Mutations in a nanobody directed at an Algoriphagus NlpE N-terminal domain-containing protein

The modelled binding surface on the target, an NlpE N-terminal domain-containing protein from Algoriphagus, comprised a largely hydrophobic strand, the loops at either end of it, and a neighbouring loop leading into a helix. All structures and binding changes described here were computational predictions, and none was measured experimentally.

Target sequence: MFWKRTKIKLLFYAMLFTLIACSQIRNEDEELVEYIAKITASKSPEGNFIILADNGCSGCRKIVQQYSLSHPQEEFETTLIIRDIKTLDMVKDDFWDFSGKLFIDSLRVYEKTDLNLPPAISFSIQNGKIKPLPLDLDI

Starting nanobody sequence: QVQLQESGGGLVQAGGSLRLSCVASGRTGSIISAVWFRQAPGKERKFVAAIQGEGTDYAESVKGRFTISRDNAKNTVHLQMNSLKPEDTAVYYCHSSFEGEYREYWGKGTQVTVSS

Structure prediction before any mutation:
């Protein structure tokens, strides 16, 4: 009697664990696109993106400025997203003249995702797909 | 040219209330997001509260005491500060962005002093 109840509970937990494991096998690119869509209020985000953690990158101004100079505004539209806001000093001091679009993750939505991004990352979104972006973010 | 101006700061006794306002001028679009920060003397600027769309967020130290709100008809963001404590003493800064423009703007700050 006790063995049957224990075996049934083990089977239930094994099934629940299997379902949880399957739900954790999801496209990280899809979650990243969804995060971008939420921050930019865009149903279908497209183009080039740079995501920076606030105060997480001491050299980020130089890297973003170098990227902006190598990708003229008329041919590319670059969106800068500041996540994990703490002070926004980098926005005030370093990106006040950024020529592309700038968004602040004001509600700290990133903390509610399963994403684990480096402090600085760049990529493009083309037809809802993440594509490599040639940017040297060697920090 | 957009300018933000904070107001409503001042000296208040502990347990008192203040209402800060951040008013945008020279801009016709609606506020889409705003963040209040504060900076005590010799300290880093710290997040206090944010509003974007229908969503709000608060620093743990002010939850239940402070309320952020927005009046788009007046292009104004408010921070209602209740149950004020001496540790709330700081310069409070408004940071806002506007519909149709993808830039961030800063106010010059307003002093809040809470006496014990």
């Amino acid at each position: 009697m006790f063995w049957k109840r224990t075996k049934i509970k083990l089977l239930f937990y094994a099934m629940l664990f299997t379902l949880i494991a399957c739900s954790q096998i999801r496209n990280e690119d899809e979650e990243l696109v969804e995060y971008i869509a939420k921050i930019t209020a865009s149903k279908s985000p497209e183009g080039n993106f740079i995501i920076l953690a606030d105060n997480g990158c001491s050299g980020c101004r130089k890297i973003v400025q170098q990227y902006s100079l190598s990708h003229p505004q008329e041919e590319f539209e670059t969106t800068l997203i500041i996540r994990d806001i703490k002070t926004l000093d980098m926005v005030k001091d370093d990106f006040w003249d950024f020529s592309g679009k700038l968004f602040i993750d004001s509600l700290r939505v990133y903390e509610k995702t399963d994403l684990n991004l480096p402090p600085a990352i760049s990529f493009s979104i083309q037809n809802g797909k993440i594509k490599p972006l040639p940017l040297d973010l060697d920090i | 040219q957009v300018q933000l101006q904070e107001s409503g700061g001042g000296l208040v006794q502990a347990g008192g209330s203040l209402r800060l306002s951040c008013v945008a001028s020279g801009r016709t679009g609606s506020i889409i997001s705003a963040v209040w920060f504060r900076q005590a003397p010799g300290k880093e600027r710290k997040f206090v509260a944010a509003i974007q769309g229908e969503g709000t967020d608060y620093a743990e130290s002010v939850k239940g005491r402070f309320t952020i709100s927005r009046d788009n008809a007046k292009n104004t963001v408010h921070l209602q500060m209740n149950s004020l404590k001496p540790e709330d003493t700081a310069v409070y800064y408004c940071h806002s962005s506007f519909e149709g423009e993808y830039r961030e703007y800063w106010g010059k700050g307003t002093q809040v002093t809470v006496s014990s």

Residues were numbered sequentially along each chain, without an antibody numbering scheme. Each mutant was built on, and compared with, the best design up to that point, termed the working design. The starting nanobody had no reliable binding pose, so its contacts could not be assigned.

The first mutant changed T to Y at position 56, in CDR2. Predicted affinity was essentially unchanged. The aromatic side chain did not establish a pose, and the mutation was set aside.

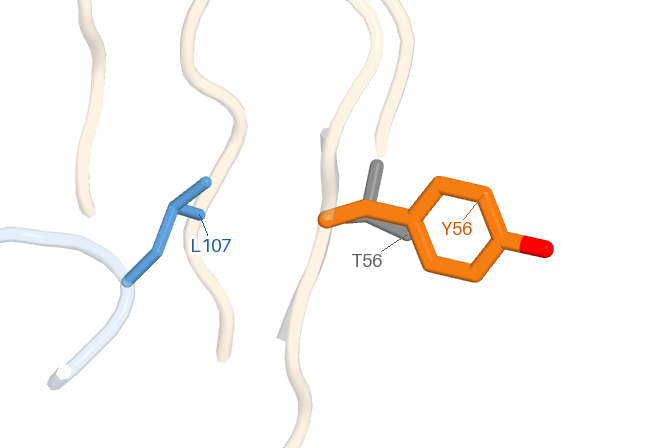
T to Y at position 56 near target L107, with the old side chain in gray, the new in orange and target residues in blue, as in all close-ups. In every panel, a dashed line is a polar contact in that particular model; a bond that most other predictions lack is treated as absent in the text.

The same site was changed from T to M. This was predicted to be neutral, and the starting design was kept. Like tyrosine, the flexible, hydrophobic methionine left the placement of the nanobody uncertain.

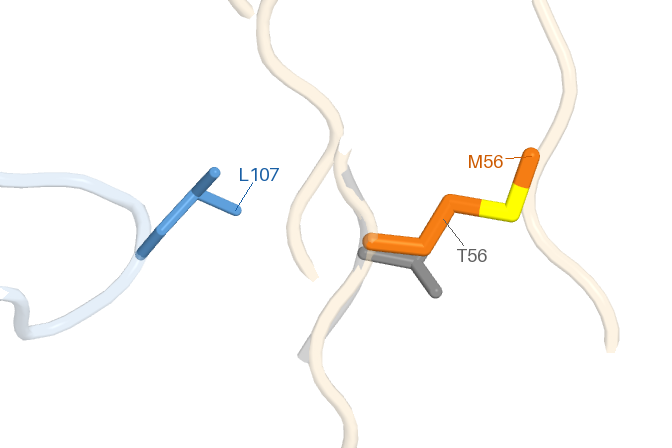
T to M at position 56, shown with target L107.

Two mutations were then combined, S to I at position 33 in CDR1 and Y to G at position 58 in CDR2. Predicted affinity was lower, and both were discarded. With no dependable pose before or after, contacts offered no explanation.

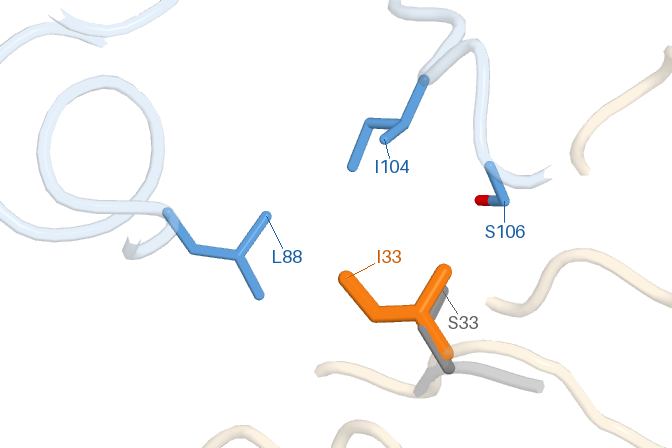
S to I at position 33 with target L88, I104 and S106, the old binder being overlaid on the new pose.

In CDR3, E was changed to Y at position 104. Predicted affinity increased greatly, and this mutant became the working design. A defined pose emerged, with the tyrosine resting against target L102, F103 and I104. An aromatic ring probably suited this hydrophobic strand much better than a carboxylate, which is costly to remove from water.

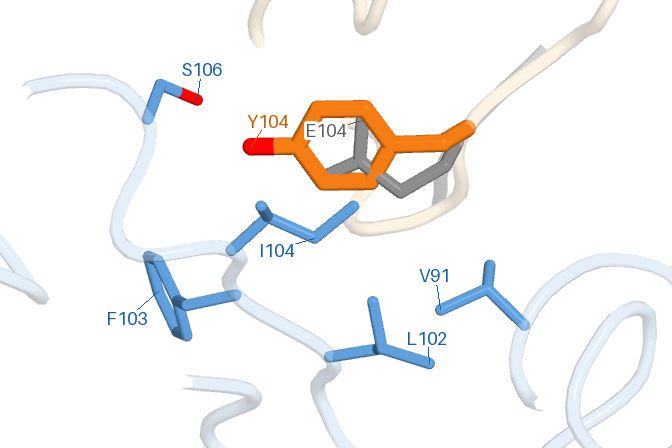
E to Y at position 104, shown with target V91, L102, F103, I104 and S106.

That tyrosine, lying along the target strand, was next replaced by changing Y to I at position 104. The mutation was expected to reduce affinity and was not kept. Isoleucine contacted target V91, L102 and I104 but not F103, and the hydrogen bond from binder S33 to target S106 disappeared. Hydrophobicity alone seemed insufficient, with the broad ring perhaps fitting better than a short, branched side chain.

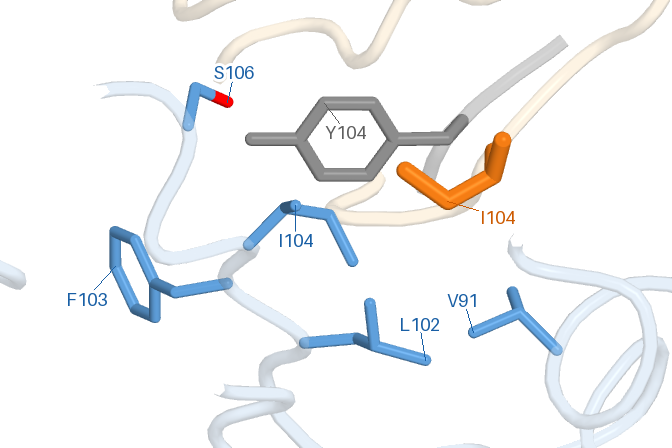
Y to I at position 104, shown with target V91, L102, F103, I104 and S106.

Another CDR3 mutant paired Y to G at position 102 with R to D at position 103. Binder Y102 had lain against target K101 and F103 and shared a backbone hydrogen bond with L102, while binder R103 had hydrogen-bonded to the backbone of target W96. The pair was predicted to be deleterious and was dropped. Glycine preserved only the backbone bond, and aspartate made no stable contact. Elsewhere, binder S33 lost its bond to target S106, and binder F47 and Y58 lost contact with target R108. The interface appeared to have loosened broadly, although the effects of the two mutations could not be separated.

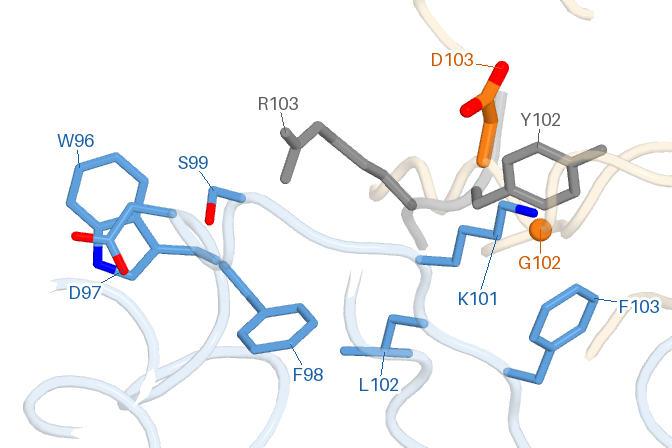
Y to G at position 102 and R to D at position 103, shown with target W96, D97, F98, S99, K101, L102 and F103.

In CDR2, I was changed to K at position 51, where the isoleucine had only grazed target L107. Predicted affinity stayed about the same, and the working design was retained. Lysine made equally marginal contact, which probably explained why a charge was tolerated.

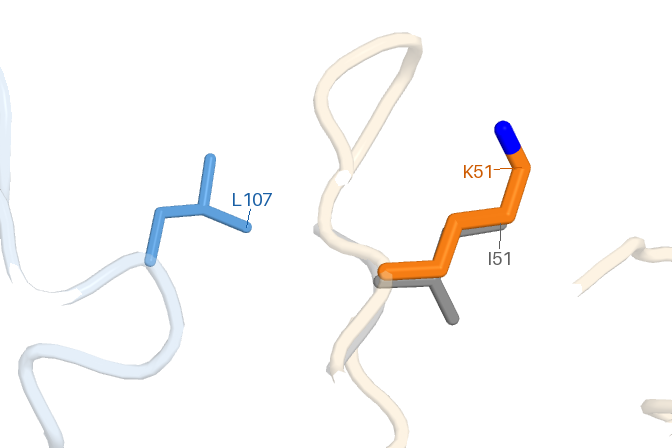
I to K at position 51, shown with target L107.

G to A at position 55 in CDR2 was combined with E to Y at position 101 in CDR3. The glycine had lightly touched target L107, and the glutamate had no persistent partner. Predicted affinity was far lower, and neither mutation was carried forward. The nanobody no longer had a reliable pose, a loss that the sparse original contacts did not explain.

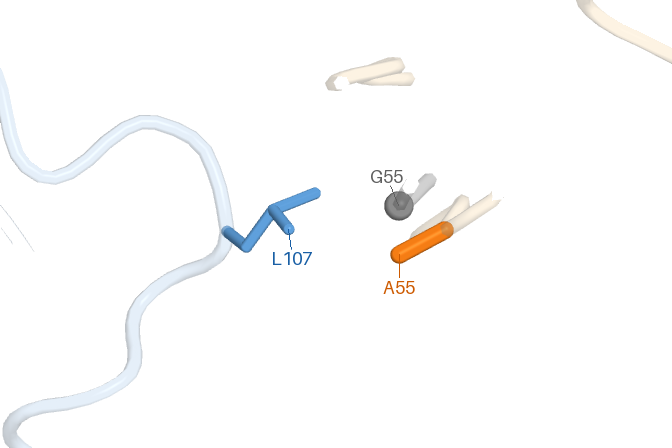
G to A at position 55, shown with target L107.

The next mutant carried A to S at position 50 in CDR2 and Y to N at position 102 in CDR3. The alanine had rested on target S106, and the tyrosine on target K101 and F103, with its backbone bonded to L102. Together they were expected to enhance affinity, and both entered the working design. Binder S50 hydrogen-bonded to the backbone of target S106, and binder N102 to the backbones of target G100 and L102, although the bond from binder S33 to target S106 was lost. Compact polar residues plausibly satisfied exposed backbone groups at both ends of the strand, but neither mutation was tested alone.

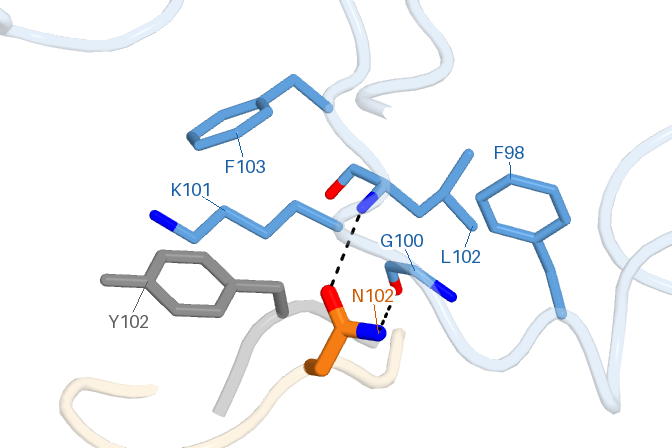
Y to N at position 102, shown with target F98, G100, K101, L102 and F103.

G to A at position 55 was then made by itself, again replacing a glycine that just reached target L107. Predicted affinity decreased, so glycine was retained. The alanine packed against target L107, binder R103 gained a hydrogen bond to the backbone of target F98, and binder Y104 gained contact with target F103. These additions did not account for the decrease. In both mutants carrying this alanine, the CDR2 turn may have needed a backbone conformation that glycine adopts more easily.

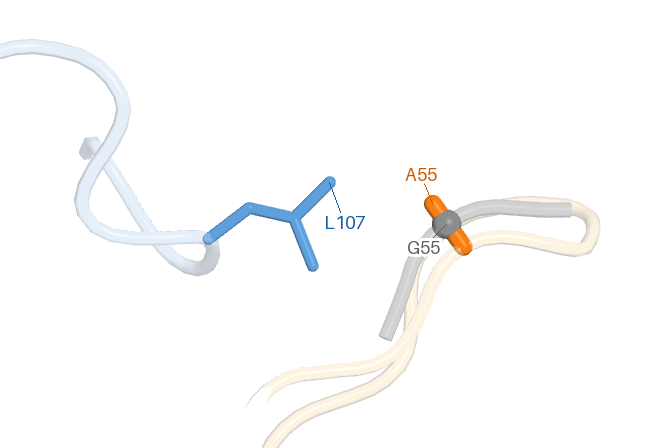
The single mutation G to A at position 55, shown with target L107.

S was changed to M at position 50, where the serine had bonded to the backbone of target S106. This was predicted to be strongly deleterious and was rejected. No dependable pose remained. Since both alanine and serine had been accommodated, methionine was probably too large for the space against the target loop.

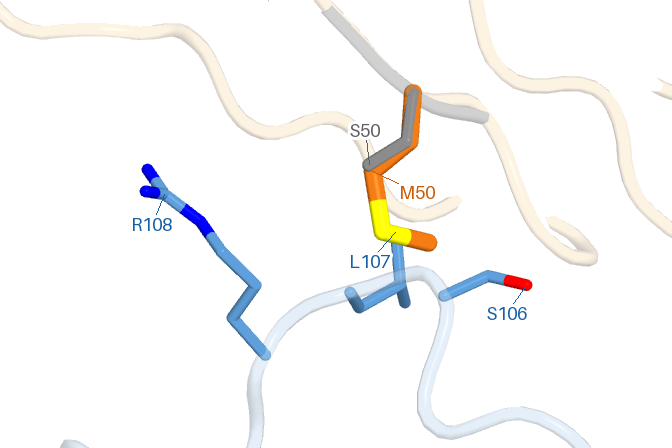
S to M at position 50 with target S106, L107 and R108, the mutant being overlaid on the earlier pose.

Y was changed to P at position 104. In the working design, this tyrosine contacted target L102 and I104 and hydrogen-bonded to the I104 backbone. Predicted affinity decreased sharply, and tyrosine was kept. The pose became uncertain. Proline lacks both an aromatic ring and a backbone NH and restricts the chain, any of which could have disrupted the fit along the strand.

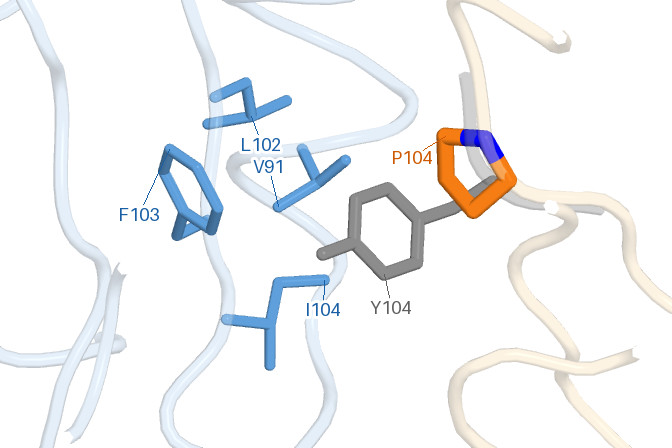
Y to P at position 104 with target V91, L102, F103 and I104, the mutant being overlaid on the earlier pose.

At the base of CDR3, H was changed to V at position 95, where the histidine had packed against target L88. Predicted affinity was higher, and valine joined the working design. It made no stable target contact itself, but binder W106 now packed against target L88, and binder Y104 against target F103. The benefit was probably indirect, with the smaller residue letting nearby aromatic side chains settle onto the target.

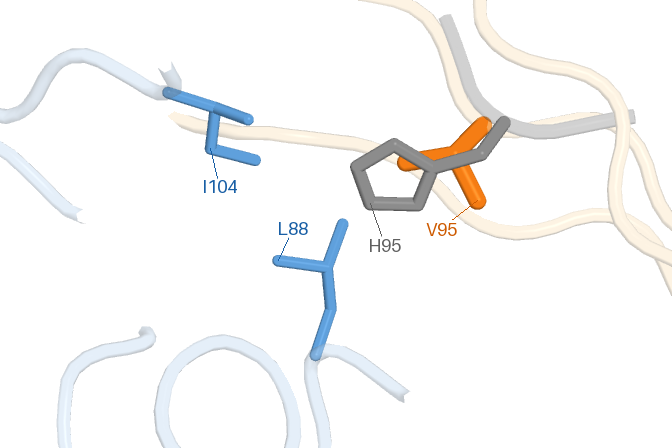
H to V at position 95, shown with target L88 and I104.

In CDR1, T was changed to I at position 28, a site with no lasting target contact. The mutation was predicted to be neutral and was not adopted. Isoleucine likewise found no partner, consistent with a position outside the interface.

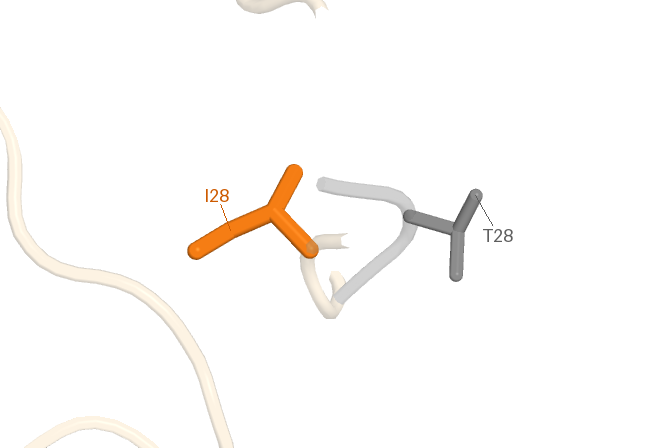
T to I at position 28, with no target residue close enough to be drawn.

I was changed to L at position 51, at the fringe of target L107. Predicted affinity was about equal, and isoleucine stayed. Leucine only brushed target S106 and L107, and binder V35 lost contact with target S106. As with lysine, the peripheral location probably made the side chain matter little.

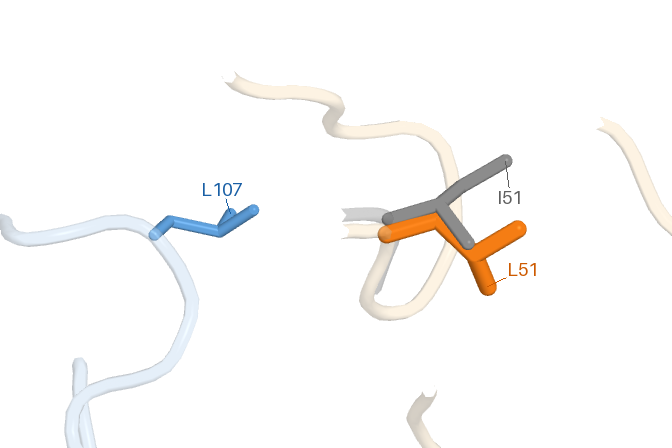
I to L at position 51, shown with target L107.

The best design overall combined A to S at position 50, H to V at position 95, Y to N at position 102 and E to Y at position 104. It had a confidently modelled interface and far higher predicted affinity than the starting nanobody.

Final nanobody sequence: QVQLQESGGGLVQAGGSLRLSCVASGRTGSIISAVWFRQAPGKERKFVASIQGEGTDYAESVKGRFTISRDNAKNTVHLQMNSLKPEDTAVYYCVSSFEGENRYYWGKGTQVTVSS

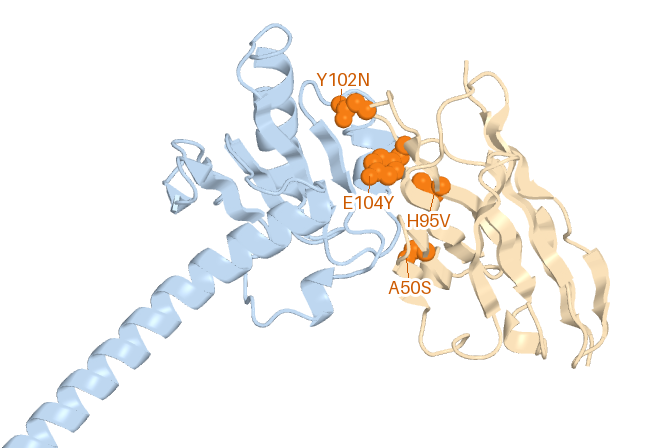
The final complex, with the target in pale blue, the binder in pale orange and side chains differing from the start as orange spheres.

Taken together, the predictions favored tyrosine at binder position 104, covering target V91, L102, F103 and I104 and bonding to the I104 backbone. They favored the compact polar pair S50 and N102 for the target backbone at S106, G100 and L102, along with valine at position 95 and glycine at position 55.

Unmutated residues completed the modelled interface, though their individual importance was untested. The framework aromatics F37, F47 and W106 between them covered target I85, T87, L88, K92 and R108. Binder E44 and R45 lay against target T87, and R45 formed a salt bridge with D89 despite the nearby like charge of K92. Binder V35 contacted target S106, binder Q52 and D57 contacted L107, and target R108 formed a salt bridge with binder D57 and a hydrogen bond with the binder Y58 backbone.

The predictions disfavored glutamate, isoleucine or proline at binder position 104, a bulky residue at 50, alanine at 55, and the combination of glycine at 102 with aspartate at 103. The substitutions tried at positions 28 and 51, and at 56 before a pose was established, offered no predicted gain.